# Nanobody mutations at the surface of a bacterial Rrf2 family transcriptional regulator

The nanobody covered a largely helical surface of a bacterial Rrf2 family transcriptional regulator, where lysines and arginines surrounded a small hydrophobic patch next to a loop. All structures and mutational effects described here were computed, and none was measured experimentally.

Target sequence: MLSKKTKYGLKALLFLARQENNTPVQISMISKSENISQKFLESILLTLRKIGVLGSKKGKNGGYYLLKAPEDIKMSLVMRTLEGPIAMVPCVSLNFYEKCDDCPDETLCGVHTLMAEVRDKTLDIFNNKSLADLV

Starting nanobody sequence: QVQLVQSGGGLVQAGGSLRLSCAASVRLSDIYLMGWYRQAPGKQRELVADINYIGETDYADSGKGRFTISRDNAKNTVYLQMNRLKPEDTAVYYCHALSDYDEDEDAWGQGTQVTVSS

In silico complex, binder last:
């Protein structure tokens, strides 16, 4: 299930992508418009700033803004940053792989085969979508 | 895909120091975030420290004040200096990088064992 962190991060990104001329937006305005607690939103925006998706500007005319055009913000980057591994079980995670205790041979496990296919198709969608596709 | 090659690590007495290195196959200016995770037996992999594309650093509480992350852009290498090591720091340490070069999952190094004896 999509985490609240990822959902609210996507809502904030969409809000910023819809601003004319990429005008910086104060966090209180995003918080109010998207109905997200300001403290939780701040942690999300700082994470996105940390990786160069968002910039920030200080002062009364400051706030957050996109550092890249929406078409250059890949959904795969956003999802990897906010949601993490795109796998329903550990044995299909590319980066956080763990063997399932109840599946001694992954190549013969029907659950593993199905979930690997789900993960691969999900990754294909994210790799071919940008923030612009959501606006 | 970004390739990450780790070096350093090994066995050290408590109170000692180690320096871990991670060389990237691309320029560090093209990587949004690099850092170090560690995984002790029976535990989940946890963040230790990271450094972003403009040199800002973050540290997990477990190593704060003892560990320093740094980068050398000329060598495409990120370092983790670990001082005053404790037996609790014993783990496999993994280098991590986030960039647009990797579409499916982030890049990870091969892992380096750090063992701190009492």
């Amino acid at each position: 299930m999509l985490s609240k962190k990822t959902k609210y991060g996507l809502k904030a990104l969409l809000f910023l992508a819809r601003q004319e001329n990429n005008t910086p937006v104060q966090i209180s305005m995003i918080s109010k418009s998207e109905n997200i607690s300001q403290k939780f939103l701040e942690s999300i925006l700082l994470t996105l700033r940390k990786i160069g998706v968002l910039g920030s500007k200080k002062g009364k005319n400051g706030g957050y803004y996109l550092l890249k055009a929406p078409e250059d913000i890949k959904m795969s980057l956003v999802m990897r940053t906010l949601e993490g591994p795109i796998a329903m079980v550990p044995c299909v995670s590319l980066n956080f792989y763990e063997k399932c205790d109840d599946c001694p041979d992954e190549t013969l496990c029907g659950v593993h085969t199905l979930m690997a296919e789900v993960r691969d198709k999900t990754l294909d969608i994210f790799n071919n979508k940008s923030l612009a596709d959501l606006v | 895909q970004v390739q990450l090659v780790q070096s350093g690590g090994g066995l050290v007495q408590a109170g000692g120091s180690l320096r871990l290195s991670c060389a990237a196959s691309v320029r560090l200016s093209d990587i949004y975030l690099m850092g170090w995770y560690r995984q002790a037996p029976g535990k989940q992999r946890e963040l230790v420290a990271d450094i972003n594309y403009i040199g800002e650093t973050d540290y997990a509480d477990s190593g704060k004040g003892r560990f320093t992350i740094s980068r050398d852009n000329a060598k495409n290498t990120v370092y983790l200096q670990m001082n005053r090591l404790k037996p609790e720091d014993t783990a496999v340490y993994y280098c991590h990088a986030l960039s647009d070069y990797d579409e499916d999952e982030d890049a990870w190094g091969q892992g380096t064992q750090v063992t701190v004896s009492s």

Residues are numbered sequentially along each chain, not by an antibody scheme. All mutations were in the nanobody, and each mutant was compared with the baseline, the best design up to that point.

## CDR2 and the surface around target R49

I54F was computed to be strongly unfavorable. In CDR2, I54 had only grazed target R49, yet the mutant could not be placed reliably on the target. A phenyl ring may have been hard to accommodate, but so faint a contact did not explain the result.

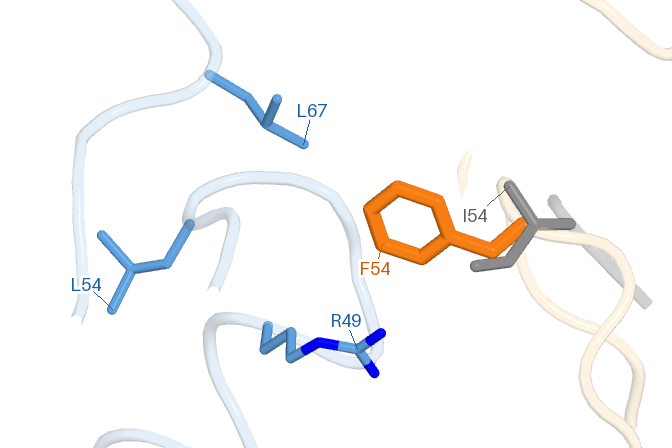
I54F near target R49, L54 and L67, with the old side chain gray, the new one orange and target residues blue. Each close-up shows one of several predicted models, with close polar atoms joined by dashes; the discussion ignores those that don't recur across predictions.

The predicted effect of E56R+E103R was strongly negative. E56 in CDR2 had formed a salt bridge with target R49, and E103 in CDR3 another with target K74. No dependable binding mode remained, plausibly because both reversals turned attraction into repulsion, although their effects could not be separated.

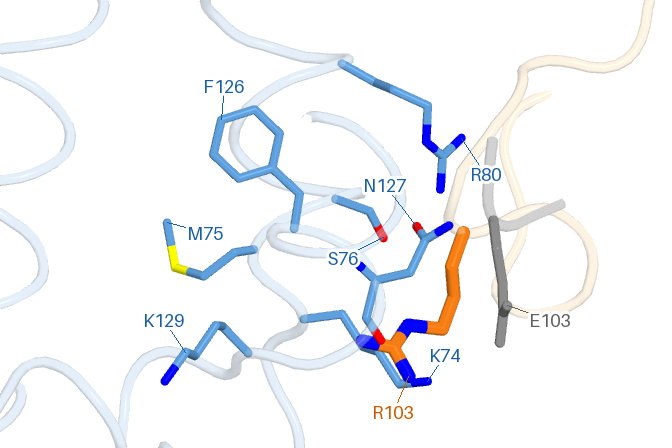
E103R with target K74, S76, R80 and N127.

N52W was also computed to be highly unfavorable. N52 in CDR2 had rested against target K50 and hydrogen-bonded to its backbone. The mutant's position was uncertain, suggesting that a bulky indole could not replace a small amide so close to the target's main chain.

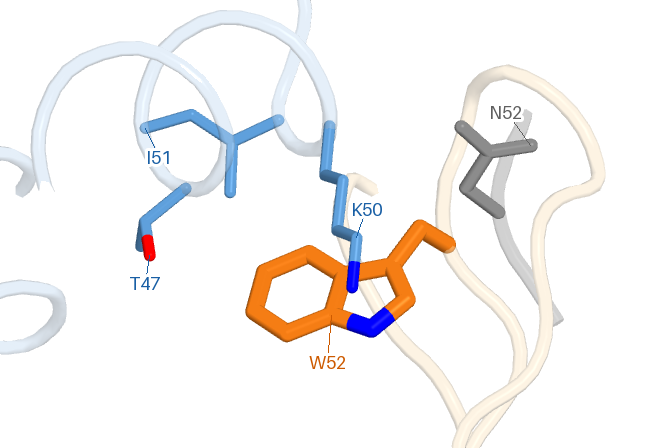
N52W with target T47, K50 and I51.

## The site around target K50 and I51

For Y32V+N52S, the predicted effect was large and negative. Y32 in CDR1 had lain against target I51, K68 and L77 and hydrogen-bonded to K68. Valine has no polar side-chain group, and serine may have been too short to keep N52's bond to the target K50 backbone. Either could have accounted for the lack of a well-defined complex.

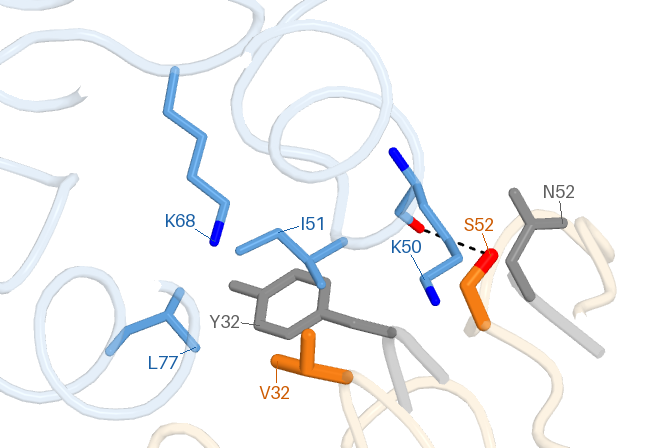
Y32V+N52S with target K50, I51, K68 and L77.

D58R+D100N was computed to be very unfavorable. D58 in CDR2 had paired with target K50, and D100 in CDR3 with target K68. Reversing one charge and neutralizing the other probably cost both salt bridges, and no reliable arrangement was found.

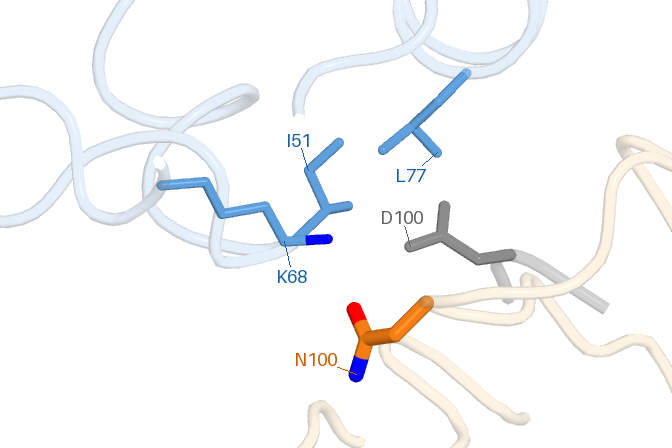
D100N with target I51, K68 and L77.

L33G had a strongly negative predicted effect. L33 in CDR1 had contacted target I51 and K50, whose long side chain is partly nonpolar. Glycine offered nothing to fill this space and may have loosened the loop, which would explain why the mutant found no settled position.

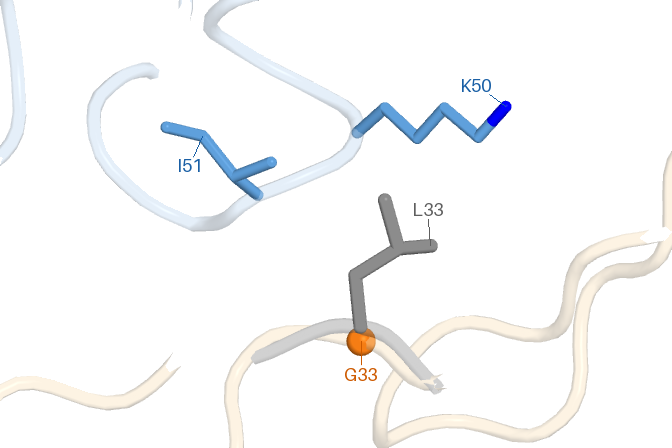
L33G with target K50 and I51.

L33Y, at the same position, was computed to be highly unfavorable too. The leucine's fit against target K50 and I51 gave way to an uncertain binding mode. Together with L33G, this suggested that the site needed a medium-sized nonpolar side chain.

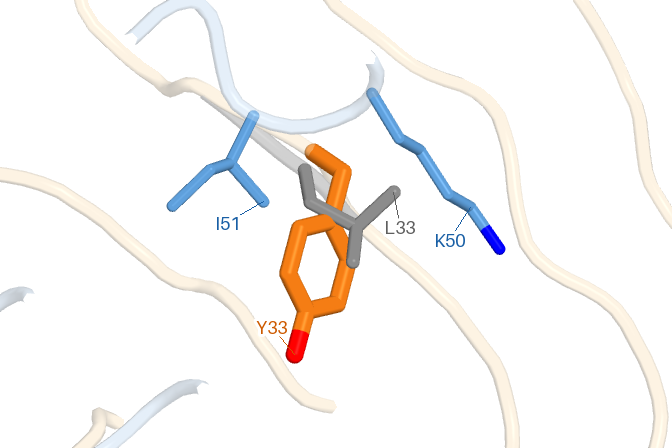
L33Y with target K50 and I51.

The predicted effect of D58N+E103D was strongly negative. Asparagine removed the charge facing target K50, while aspartate kept the charge facing target K74 but shortened its reach. Conservative as both mutations were, no credible complex emerged, and neither could be singled out as the cause.

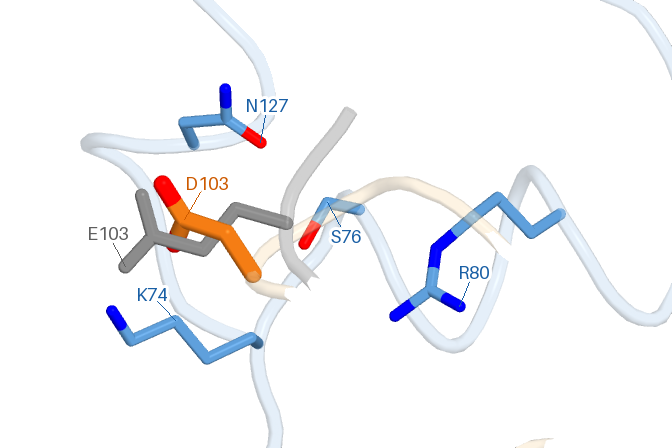
E103D with target K74, S76, R80 and N127.

N52T was computed to be very unfavorable. Threonine is small and polar, but its branched side chain may have been unable to reproduce asparagine's hydrogen bond to the target K50 backbone. As with tryptophan, the binding mode was unresolved, suggesting that the amide's geometry mattered.

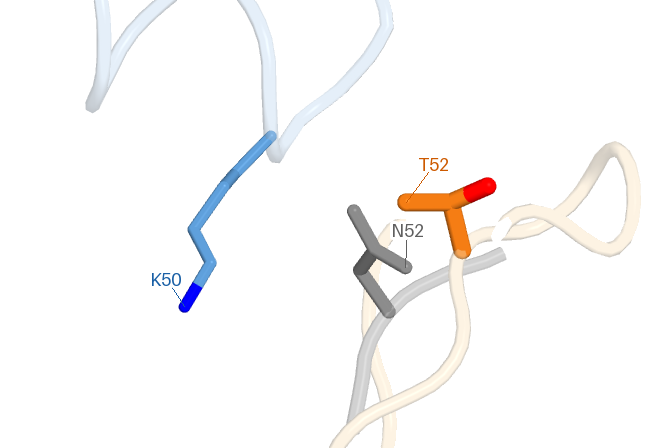
N52T with target K50.

## Target K68 and the edges of the hydrophobic patch

S99Y+D100W produced a large negative predicted effect. In CDR3, S99 had made a backbone hydrogen bond to target R80, and D100 a salt bridge with target K68. The aromatic pair removed that charge and may have crowded the loop, and the mutant could not be positioned with confidence.

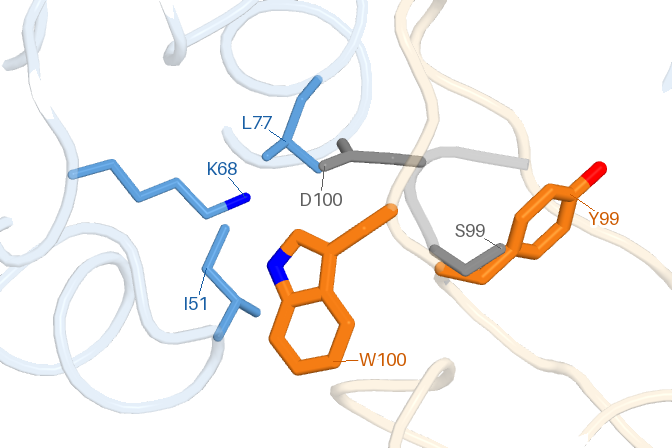
S99Y+D100W with target I51, K68 and L77.

Y53F+E56R was computed to be strongly unfavorable. Y53 in CDR2 had leaned on target I51 and G52, and E56 had paired with target R49. No trustworthy complex was obtained. Phenylalanine kept the ring, so repulsion between the new arginine and R49 seemed the likelier cause, though it was not tested alone.

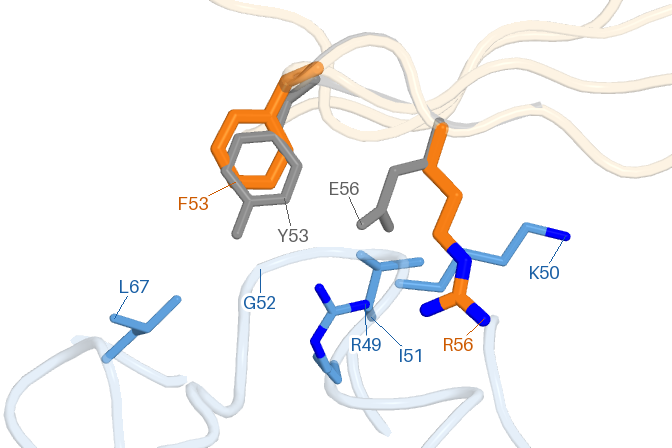
Y53F+E56R with target R49, K50, I51, G52 and L67.

For Y32N+Y101L, the predicted effect was positive. N32 gave up the tyrosine's contacts with target K68, stayed against target I51 and L77, and gained a hydrogen bond to the I51 backbone. Position 101 in CDR3 had no persistent target contact before or after, while nanobody L98 newly reached target R80. The short amide may have anchored CDR1 in a way that neither tyrosine nor valine could, but an indirect contribution from L101 was not excluded. Both mutations entered the baseline.

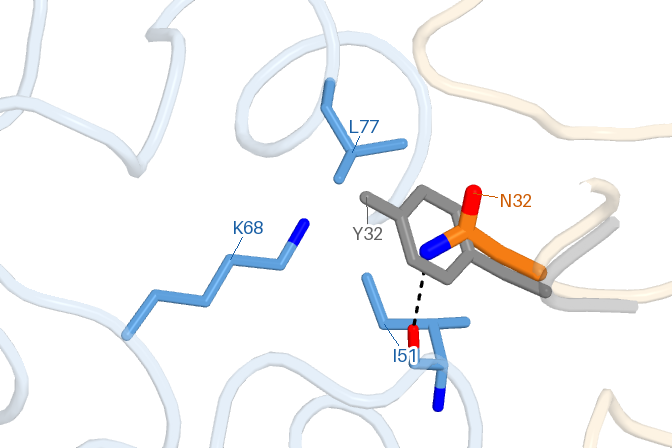
Y32N with target I51, K68 and L77.

## CDR3 and the surface around target R80

E105P was computed to be favorable. In the baseline, E105 of CDR3 had touched target L94, whereas the proline lay against target S76 and R80. Nearby, nanobody D100 gained contact with target L77, D104 a hydrogen bond to target N95, and D106 closer contact with R80. The backbone hydrogen bonds from nanobody S99 and D102 to R80 were lost, as was the contact between framework R45 and target F96. Proline restricts backbone motion and may have held the loop in a better-fitting shape. It was carried forward.

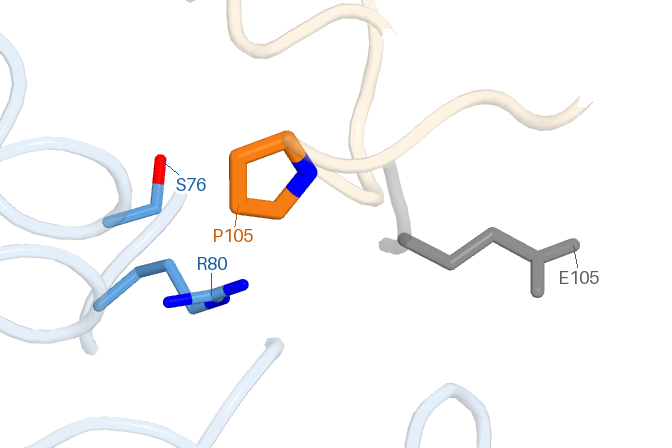
E105P with target S76 and R80.

The predicted effect of D50Y+D106N was strongly negative. D50 in CDR2 had formed a salt bridge with target K50. D106 in CDR3 had sat against target R80 and N95, making a salt bridge with the former and a hydrogen bond with the latter. The mutant had no reliable binding mode, possibly because both charges were removed, with tyrosine also adding bulk.

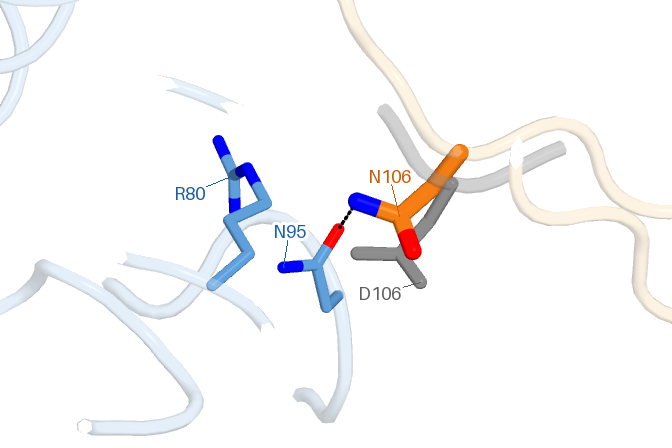
D106N with target R80 and N95.

Y53F+P105E was computed to be unfavorable. F53 kept the ring's contacts with target I51 and G52, while the restored E105 left target S76 and R80 for L94. Nanobody S99 and D102 regained their backbone bonds to R80, and D104 bonded to target N127 instead of N95. D106 lost its hydrogen bond to N95 and its close fit against R80. This largely reversed the earlier loop rearrangement and pointed to the loss of proline, although a cost from the missing tyrosine hydroxyl remained possible. Neither mutation was kept.

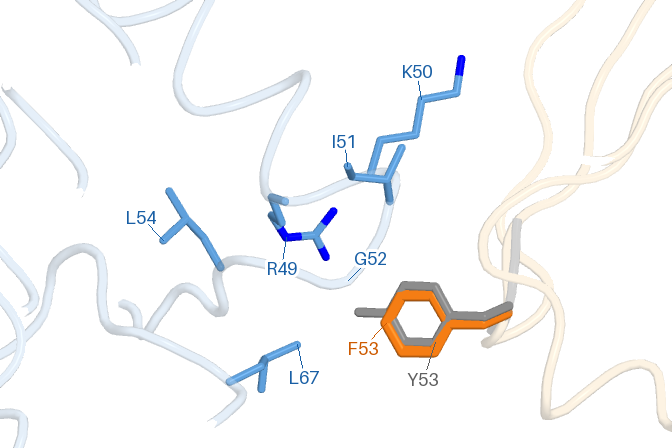
Y53F with target R49, K50, I51, G52, L54 and L67.

## The interface as a whole

The best design carried Y32N+Y101L+E105P. It was computed to be far more favorable than the starting nanobody, and its interface was predicted with confidence.

Final nanobody sequence: QVQLVQSGGGLVQAGGSLRLSCAASVRLSDINLMGWYRQAPGKQRELVADINYIGETDYADSGKGRFTISRDNAKNTVYLQMNRLKPEDTAVYYCHALSDLDEDPDAWGQGTQVTVSS

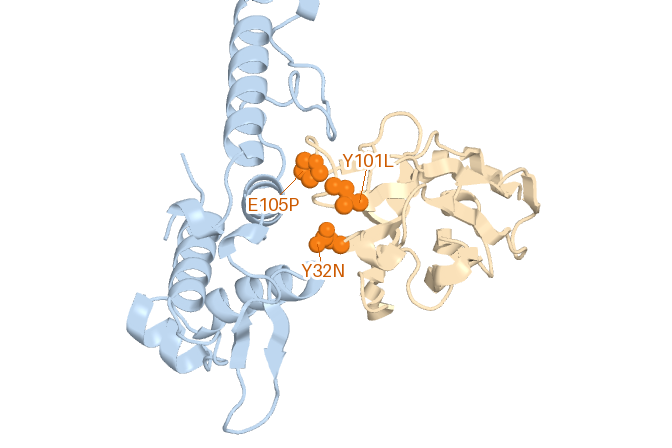
The final complex, with the target pale blue, the nanobody pale orange and side chains that differ from the start as orange spheres.

The predictions favored acidic nanobody residues facing the target's basic ones: D50 and D58 at K50, E56 at R49, D100 at K68 and D106 at R80. Support for these came from paired mutations, so their individual weights were unknown. Nanobody E103 was less clear, since it ended near the like-charged target D124 without its salt bridge to K74.

Around target K50 and I51, the models favored small amides at nanobody positions 32 and 52 to bond with the target backbone, with leucine at 33, an aromatic ring at 53 and L98 providing nonpolar contact. In CDR3 they favored proline at 105 against target S76 and R80. Nanobody D104, D106 and framework W108 bonded to target N95, and framework Q44 to target E98.

The predictions argued against neutralizing or reversing the salt-bridging acids, replacing N52, making position 33 much smaller or larger, and introducing aromatic bulk at 54 or at 99 and 100 together.